Student: What are we starting from?

Tutor: The target is a bacterial methylated-DNA--[protein]-cysteine S-methyltransferase: MAITQKDGIGYEGPVLFAFDGAELCFLGLTDQQADLQKHFPQSALAPATNVQLKAAKNWLLTGEDAPAMTLYGTAFQQKVWKELLKIPCGKTVTYQYVAEKIGKPKAVRAVGSAVGKNPLSVFVPCHRVVHTSGGKVNYGWGAEIKLQLLTFESLL

The binder is a nanobody, numbered sequentially along its chain: QVQLQESGGGLVQAGGSLRLSCAASGNTSNILLMGWYRQAPGKERELVAGIVTGSKPLYADSVKGRFTISRDNAKNTVYLQMNSLKPEDTAVYYCAVADSDYDIDIDLFPYWGQGTQVTVSS

Structure prediction before any mutation:
């Protein structure tokens, strides 16, 4: 459930947060505002205040006091993301497994698309979803970051 | 396909040092993650250290401060410098790698070496 990580998340690069009011709605492993725009092309979001940023960074470092969060997406996307939230740290599942768990076993491509559109990286652990037969490593922030997150989690 | 060859294991007294090497050959151009596992008799294989291209090394708590992983990209070689060795470090050490064209579905690493024995006597 909660991410409890004594030494953060094993990633030390840039992180971009966005809030809708008091609720975190975007977490990207990036310093590029364009990545936020891709997720939220309607410009209703603003960068976090210094207070919000400090709270979100502390949560990433400690796993404690997570900000309130909301997942903006279609009903299908939300079903996928809620299933991803069940994947424990240090474990992985396949895209096919997720498709089966949401009752859509033939929708593997659509699951892959939804996984890739995850707006709350790390919190919704899309990095824990892998291919069945060792296909191309896919992650919105690149294979290097995915492998770094998984390596860190394997060492906990 | 990637082939891995470990070397540098052996017998050492407690407190001593060893440096393991692992040379990668074959299709090495896309290797992103290199790591070392160990397996003691009767125990499950455990990840000891890993290094992802562009990121700092990661270590198991049991070896932090004593072991250092490094890589030489020109030689496609990963090293494990093991200092202050303890009898509980006795194990077969395996080199492992992952590349960008292989997603990790069961194990973190698809490619493995044959292993090299490290024995630490008291």
């Amino acid at each position: 459930m909660a991410i409890t990580q004594k030494d953060g998340i094993g990633y030390e690069g840039p992180v971009l947060f966005a809030f809708d009011g008091a609720e975190l709605c975007f977490l990207g492993l990036t310093d590029q505002q364009a990545d936020l725009q891709k997720h939220f092309p309607q410009s209703a979001l603003a960068p976090a205040t210094n207070v919000q940023l400090k709270a979100a960074k502390n949560w990433l470092l400690t796993g404690e006091d997570a900000p309130a969060m909301t997942l903006y997406g279609t009903a299908f996307q939300q079903k996928v993301w809620k299933e991803l939230l069940k994947i424990p740290c240090g474990k992985t599942v396949t895209y096919q497994y997720v498709a089966e768990k949401i009752g859509k076993p033939k929708a593997v491509r659509a699951v892959g698309s939804a996984v890739g559109k995850n707006p709350l990286s790390v919190f919704v652990p899309c990095h824990r979803v892998v291919h069945t037969s060792g296909g191309k490593v896919n992650y919105g922030w690149g294979a290097e970051i995915k492998l770094q997150l998984l390596t860190f989690e394997s060492l906990l | 396909q990637v082939q891995l060859q470990e070397s540098g294991g052996g017998l050492v007294q407690a407190g001593g040092s060893l440096r393991l090497s692992c040379a990668a050959s074959g299709n090495t151009s896309n290797i992103l993650l290199m790591g070392w596992y160990r397996q003691a008799p009767g125990k499950e294989r455990e990840l000891v250290a890993g290094i992802v291209t562009g990121s700092k090394p990661l270590y198991a708590d049991s070896v932090k401060g004593r072991f250092t992983i490094s890589r030489d990209n020109a030689k496609n070689t990963v090293y494990l410098q093991m200092n202050s060795l303890k009898p509980e470090d006795t194990a077969v050490y395996y080199c492992a790698v992952a590349d960008s064209d292989y997603d990790i579905d069961i194990d973190l690493f698809p490619y493995w070496g044959q292993g090299t024995q490290v024995t630490v006597s008291s």

Both the complexes and their binding outcomes are computed, not measured. Binder Leu32, Leu33, Val52, Leu58 and Leu108 lie along the target helix spanning Ala143 to Leu155. CDR3 reaches the target loop around Val130 and His131, while binder Lys56 forms a salt bridge with target Glu12.

Student: How does round one, p.Leu32Tyr + p.Val52Pro + p.Ile104Val, fare?

Tutor: It is predicted to be very harmful. These residues, one from each CDR, all originally touch target Leu147. The variant has no reliable pose, so blame cannot be assigned.

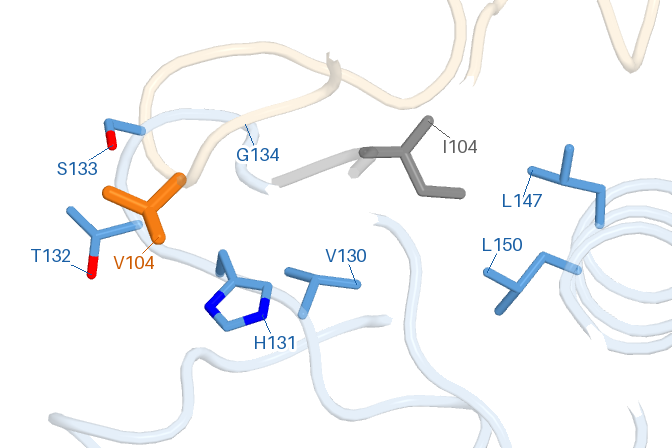
p.Ile104Val, overlaid on the earlier pose near Val130 and Leu147, with the old side chain gray, the new orange and target residues blue. Dashes in these pictures mark polar contacts in a single prediction; the description keeps to bonds found in a majority of the models.

Student: And p.Tyr102Trp + p.Ile104Val + p.Leu108Phe, all in CDR3?

Tutor: Harmful, by prediction. Tyr102 originally rests on target Gly134, Ile104 on Val130 and Leu147, and Leu108 on Leu150 and Thr151. Larger rings might crowd these surfaces, but the new placement is uncertain.

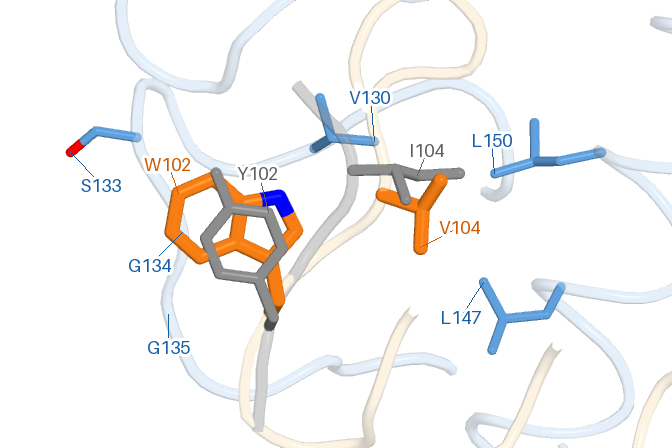
p.Tyr102Trp and p.Ile104Val near target Val130, Gly134 and Leu147.

Student: What about p.Leu32Pro + p.Val52Gly + p.Lys56Tyr?

Tutor: That is predicted to be severely harmful, with no dependable pose. It alters two hydrophobic contacts with the target helix and removes the CDR2 charge that pairs with target Glu12.

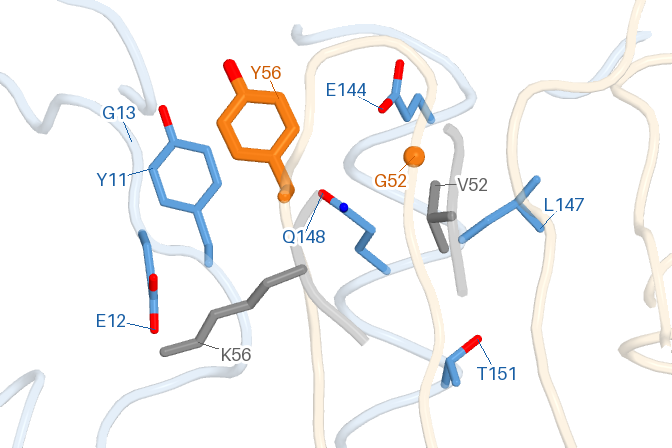
p.Lys56Tyr and p.Val52Gly near target Glu12, Glu144 and Leu147.

Student: Round four is p.Lys56Pro + p.Ser100Glu.

Tutor: The prediction is strongly harmful. Proline cannot keep Lys56's salt bridge, and glutamate adds bulk and charge where CDR3's Ser100 grazes target Lys136 and Val137. Either could matter; no clear pose emerges.

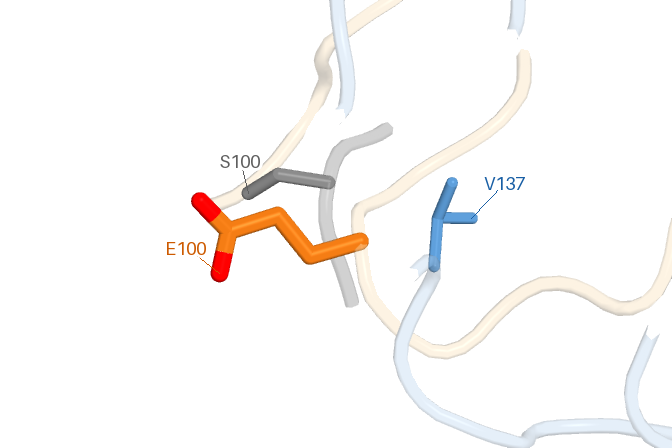
p.Ser100Glu beside target Val137.

Student: What does p.Leu32Phe do alone?

Tutor: It is predicted to be very harmful. Leu32, in CDR1, fits against target Ala143, Glu144 and Leu147, and phenylalanine leaves no trustworthy pose. Both are hydrophobic, so shape probably matters here.

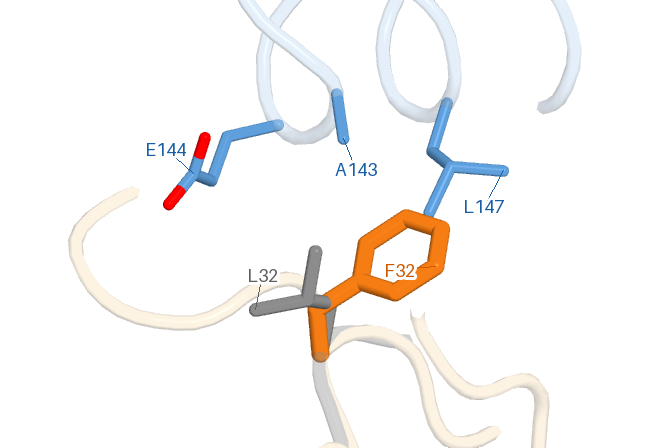
p.Leu32Phe, overlaid on the earlier pose beside target Ala143, Glu144 and Leu147.

Student: And p.Tyr102Arg?

Tutor: This is predicted to be helpful and becomes the running best. Tyrosine lies against target Gly134, whereas arginine only brushes Ser133, Gly134, Gly135 and Val137. Such light contacts do not explain the gain.

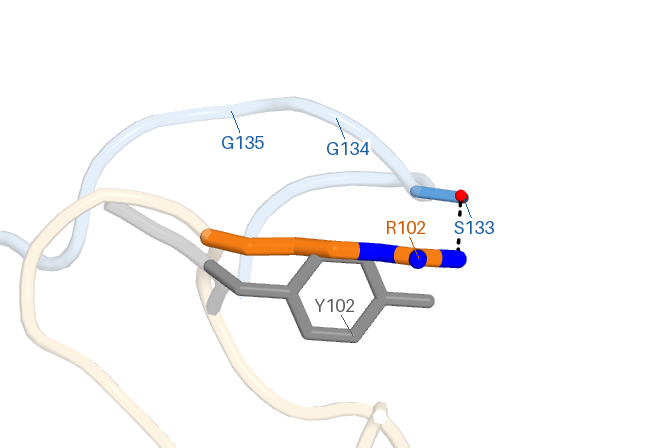
p.Tyr102Arg near target Ser133, Gly134 and Gly135.

Student: With Arg102 kept, how does p.Leu32Trp + p.Leu58Ile + p.Ile104Phe do?

Tutor: It comes out as very harmful in the predictions. Two aromatics replace aliphatic residues touching target Leu147, and CDR2's Leu58, against target Thr151 and Phe152, changes its branching. Crowding is plausible, though the pose is unresolved.

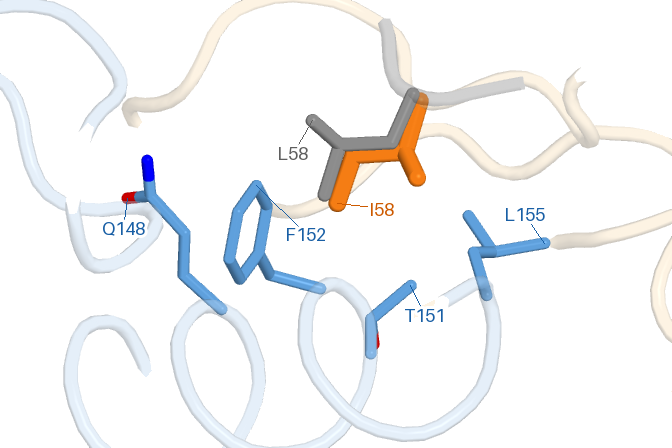
p.Leu58Ile, overlaid on the earlier pose near target Thr151 and Phe152.

Student: Round eight is p.Leu58Phe + p.Arg102Lys + p.Ile106Val.

Tutor: A strongly harmful result is predicted, without a settled pose. Arg102 and Ile106, the latter near target Thr92, make only glancing CDR3 contacts. That makes the more closely packed Leu58 a suspect, though it is not isolated.

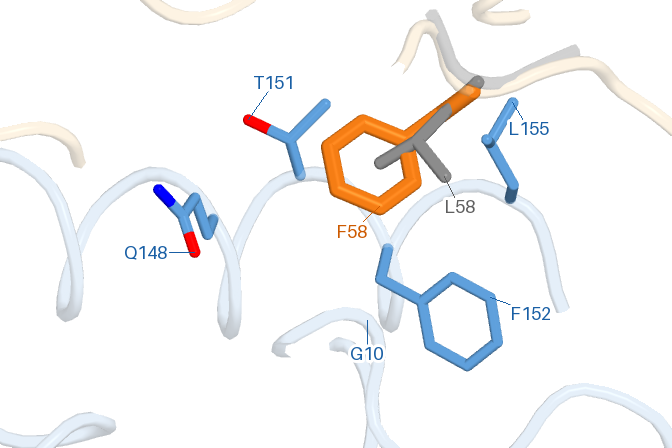
p.Leu58Phe near target Gln148, Thr151 and Phe152.

Student: What about p.Asp101Glu in CDR3?

Tutor: It is predicted to be harmless but neutral, and is not kept. Aspartate skims target Gly134 to Lys136, while the longer glutamate forms a salt bridge with Lys136. Exposure to water may make that pairing worth little.

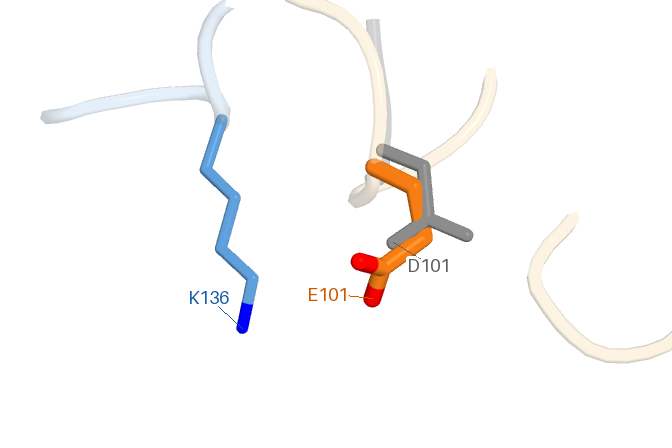
p.Asp101Glu beside target Lys136.

Student: And p.Val52Ile + p.Tyr59Leu + p.Ile106Leu?

Tutor: These are predicted to be harmful together. Position 52 still meets target Glu144, Leu147 and Gln148, while 59, in CDR2, and 106 still graze Leu155 and Thr92, respectively. However, binder Ser100 loses a backbone hydrogen bond that the running best makes to target Val137, which may explain the decline.

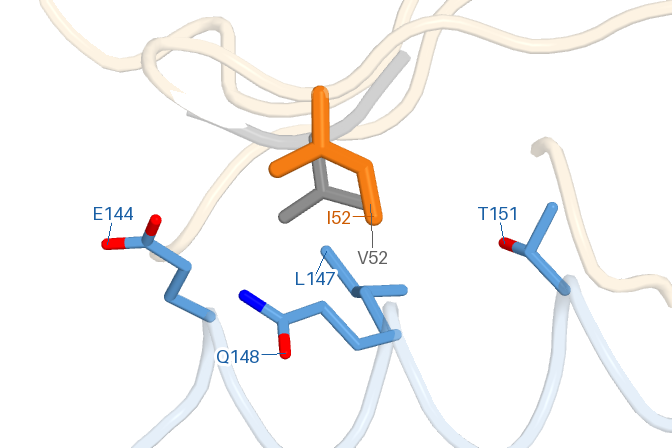
p.Val52Ile near target Glu144, Leu147 and Gln148.

Student: How about p.Leu32Thr + p.Val52Thr + p.Ser55Tyr?

Tutor: Very harmful, the predictions say, and no pose is convincing. The threonines bring hydroxyls to hydrophobic contacts around target Leu147. Bulky tyrosine replaces CDR2's Ser55, which hydrogen-bonds to target Gln148 in the running best.

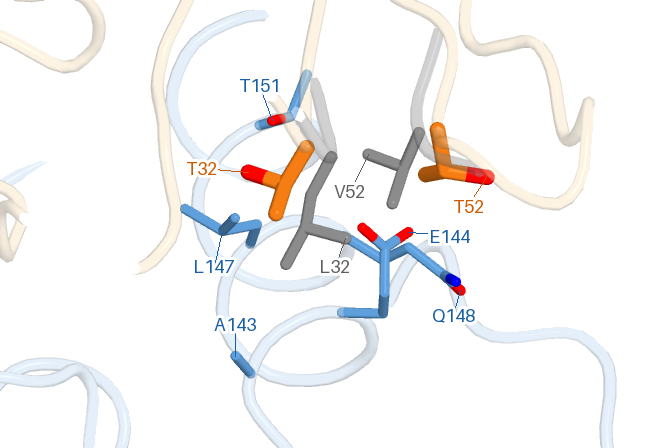
p.Val52Thr and p.Leu32Thr near target Ala143, Glu144 and Leu147.

Student: Round twelve is p.Ser55Asn + p.Ser100Ala + p.Asp101Glu.

Tutor: This set is predicted to be helpful, and all three join the running best. Asn55 packs against target Gln148 in place of serine's hydrogen bond, and binder Leu58 now reaches Gln148 too. Ala100 keeps the backbone bond to target Val137, and Glu101 rests on Lys136. Since p.Asp101Glu alone is neutral, the other substitutions or the combination probably account for the gain.

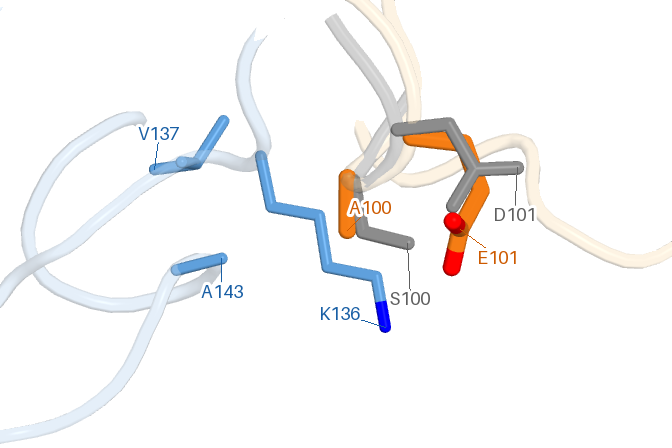
p.Ser100Ala and p.Asp101Glu near target Lys136 and Val137.

Student: What does p.Ile104Leu do?

Tutor: It is predicted to be harmless, with no real gain, so isoleucine stays. Contact shifts from target Val137 and Leu147 to Leu147 and Leu150, apparently an even trade between hydrophobic partners.

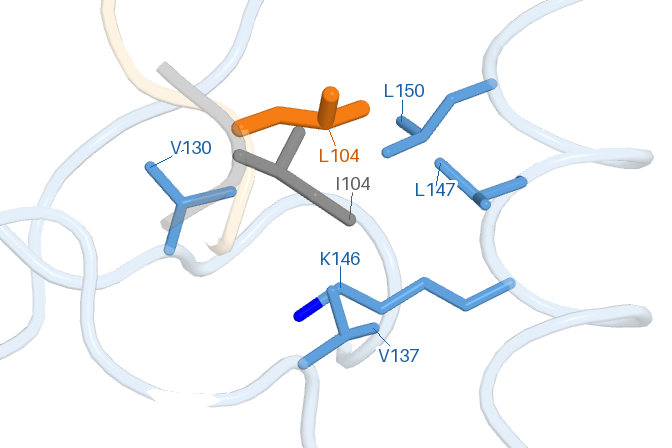
p.Ile104Leu among target Val137, Leu147 and Leu150.

Student: And p.Leu32Gly + p.Leu58Tyr + p.Tyr59Val?

Tutor: Expect that to be severely harmful. Glycine removes Leu32's side chain from the target helix, tyrosine enlarges the residue against target Gln148, Thr151 and Phe152, and valine shortens the one near Leu155. New contacts cannot be read reliably.

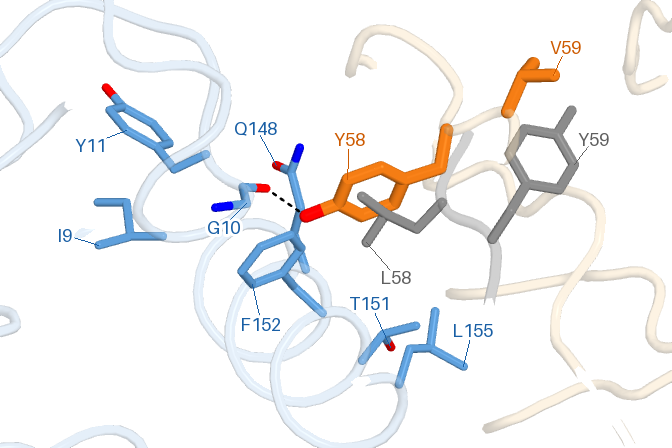
p.Leu58Tyr and p.Tyr59Val near target Thr151, Phe152 and Leu155.

Student: What about p.Leu32Met + p.Val52Gln + p.Ile104Ser?

Tutor: The combination is predicted to be very harmful. Three branched hydrophobic residues around target Leu147 become more flexible or polar. That could undo the packing, although no firm pose shows how.

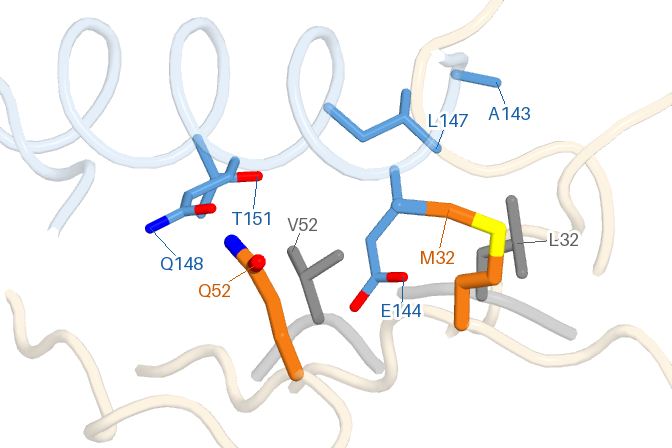
p.Val52Gln and p.Leu32Met near target Glu144, Leu147 and Gln148.

Student: And p.Ile104Val + p.Asp105Pro?

Tutor: The pair is predicted to be helpful and becomes the running best. Val104 gives up target Val137 and Leu147 and merely grazes Val130. Where Asp105 has no stable contact, proline packs against Val130. Binder Asp103 gains a backbone hydrogen bond with target His131, and Ile106 takes over from Leu108 against target Leu150. Proline may brace CDR3, but neither substitution is tested alone. Val104 also appears in two losing sets, so context seems to matter.

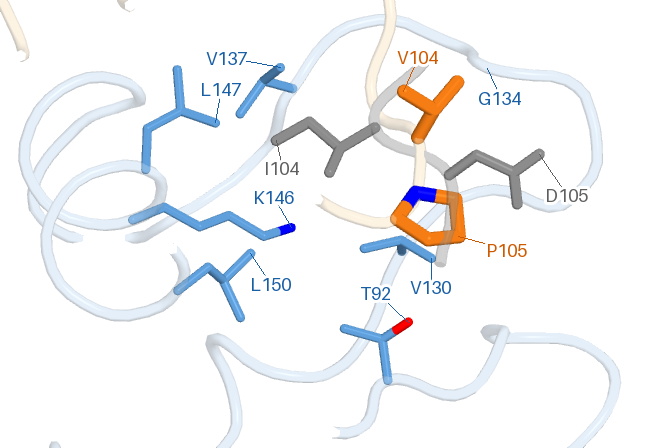
p.Ile104Val and p.Asp105Pro near target Val130, Leu147 and Leu150.

Student: Which design is best overall?

Tutor: That one, predicted to be far better than the start, with a confidently modeled interface. It carries p.Ser55Asn + p.Ser100Ala + p.Asp101Glu + p.Tyr102Arg + p.Ile104Val + p.Asp105Pro: QVQLQESGGGLVQAGGSLRLSCAASGNTSNILLMGWYRQAPGKERELVAGIVTGNKPLYADSVKGRFTISRDNAKNTVYLQMNSLKPEDTAVYYCAVADAERDVPIDLFPYWGQGTQVTVSS

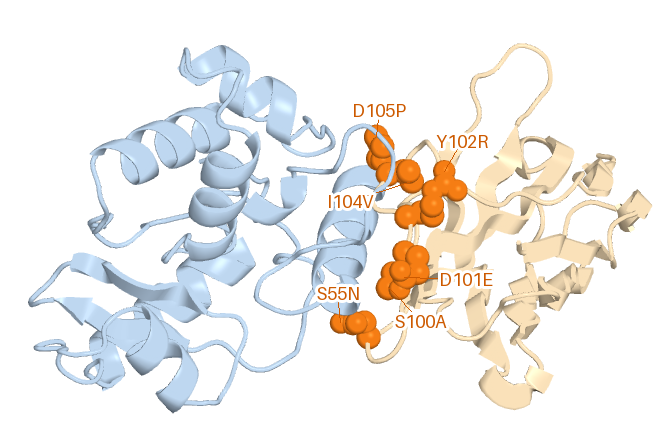
The final complex, with target pale blue, binder pale orange and side chains that differ from the start as orange spheres.

Student: So what does this target want from a binder?

Tutor: The predictions favor aliphatic side chains along its helix: binder Leu32, Leu33 and Val52 around target Leu147, Leu58 against Thr151 and Phe152, Ile106 on Leu150, and Leu47 on Leu155. They also favor keeping positive Lys56 opposite target Glu12, with a modest polar residue at 55 beside Gln148.

In CDR3, the favored design has arginine at 102, a small residue at 100 whose backbone bonds to target Val137, and compact Val104 and Pro105 by Val130. Binder Asp103 hydrogen-bonds to the backbone of target His131 and Gly135 and forms a salt bridge with Lys146.

The predictions argue against an aromatic at 32. Every variant that changes 32, 52, 56 or 58 fares worse, so those positions are best left alone, though only p.Leu32Phe isolates the cost.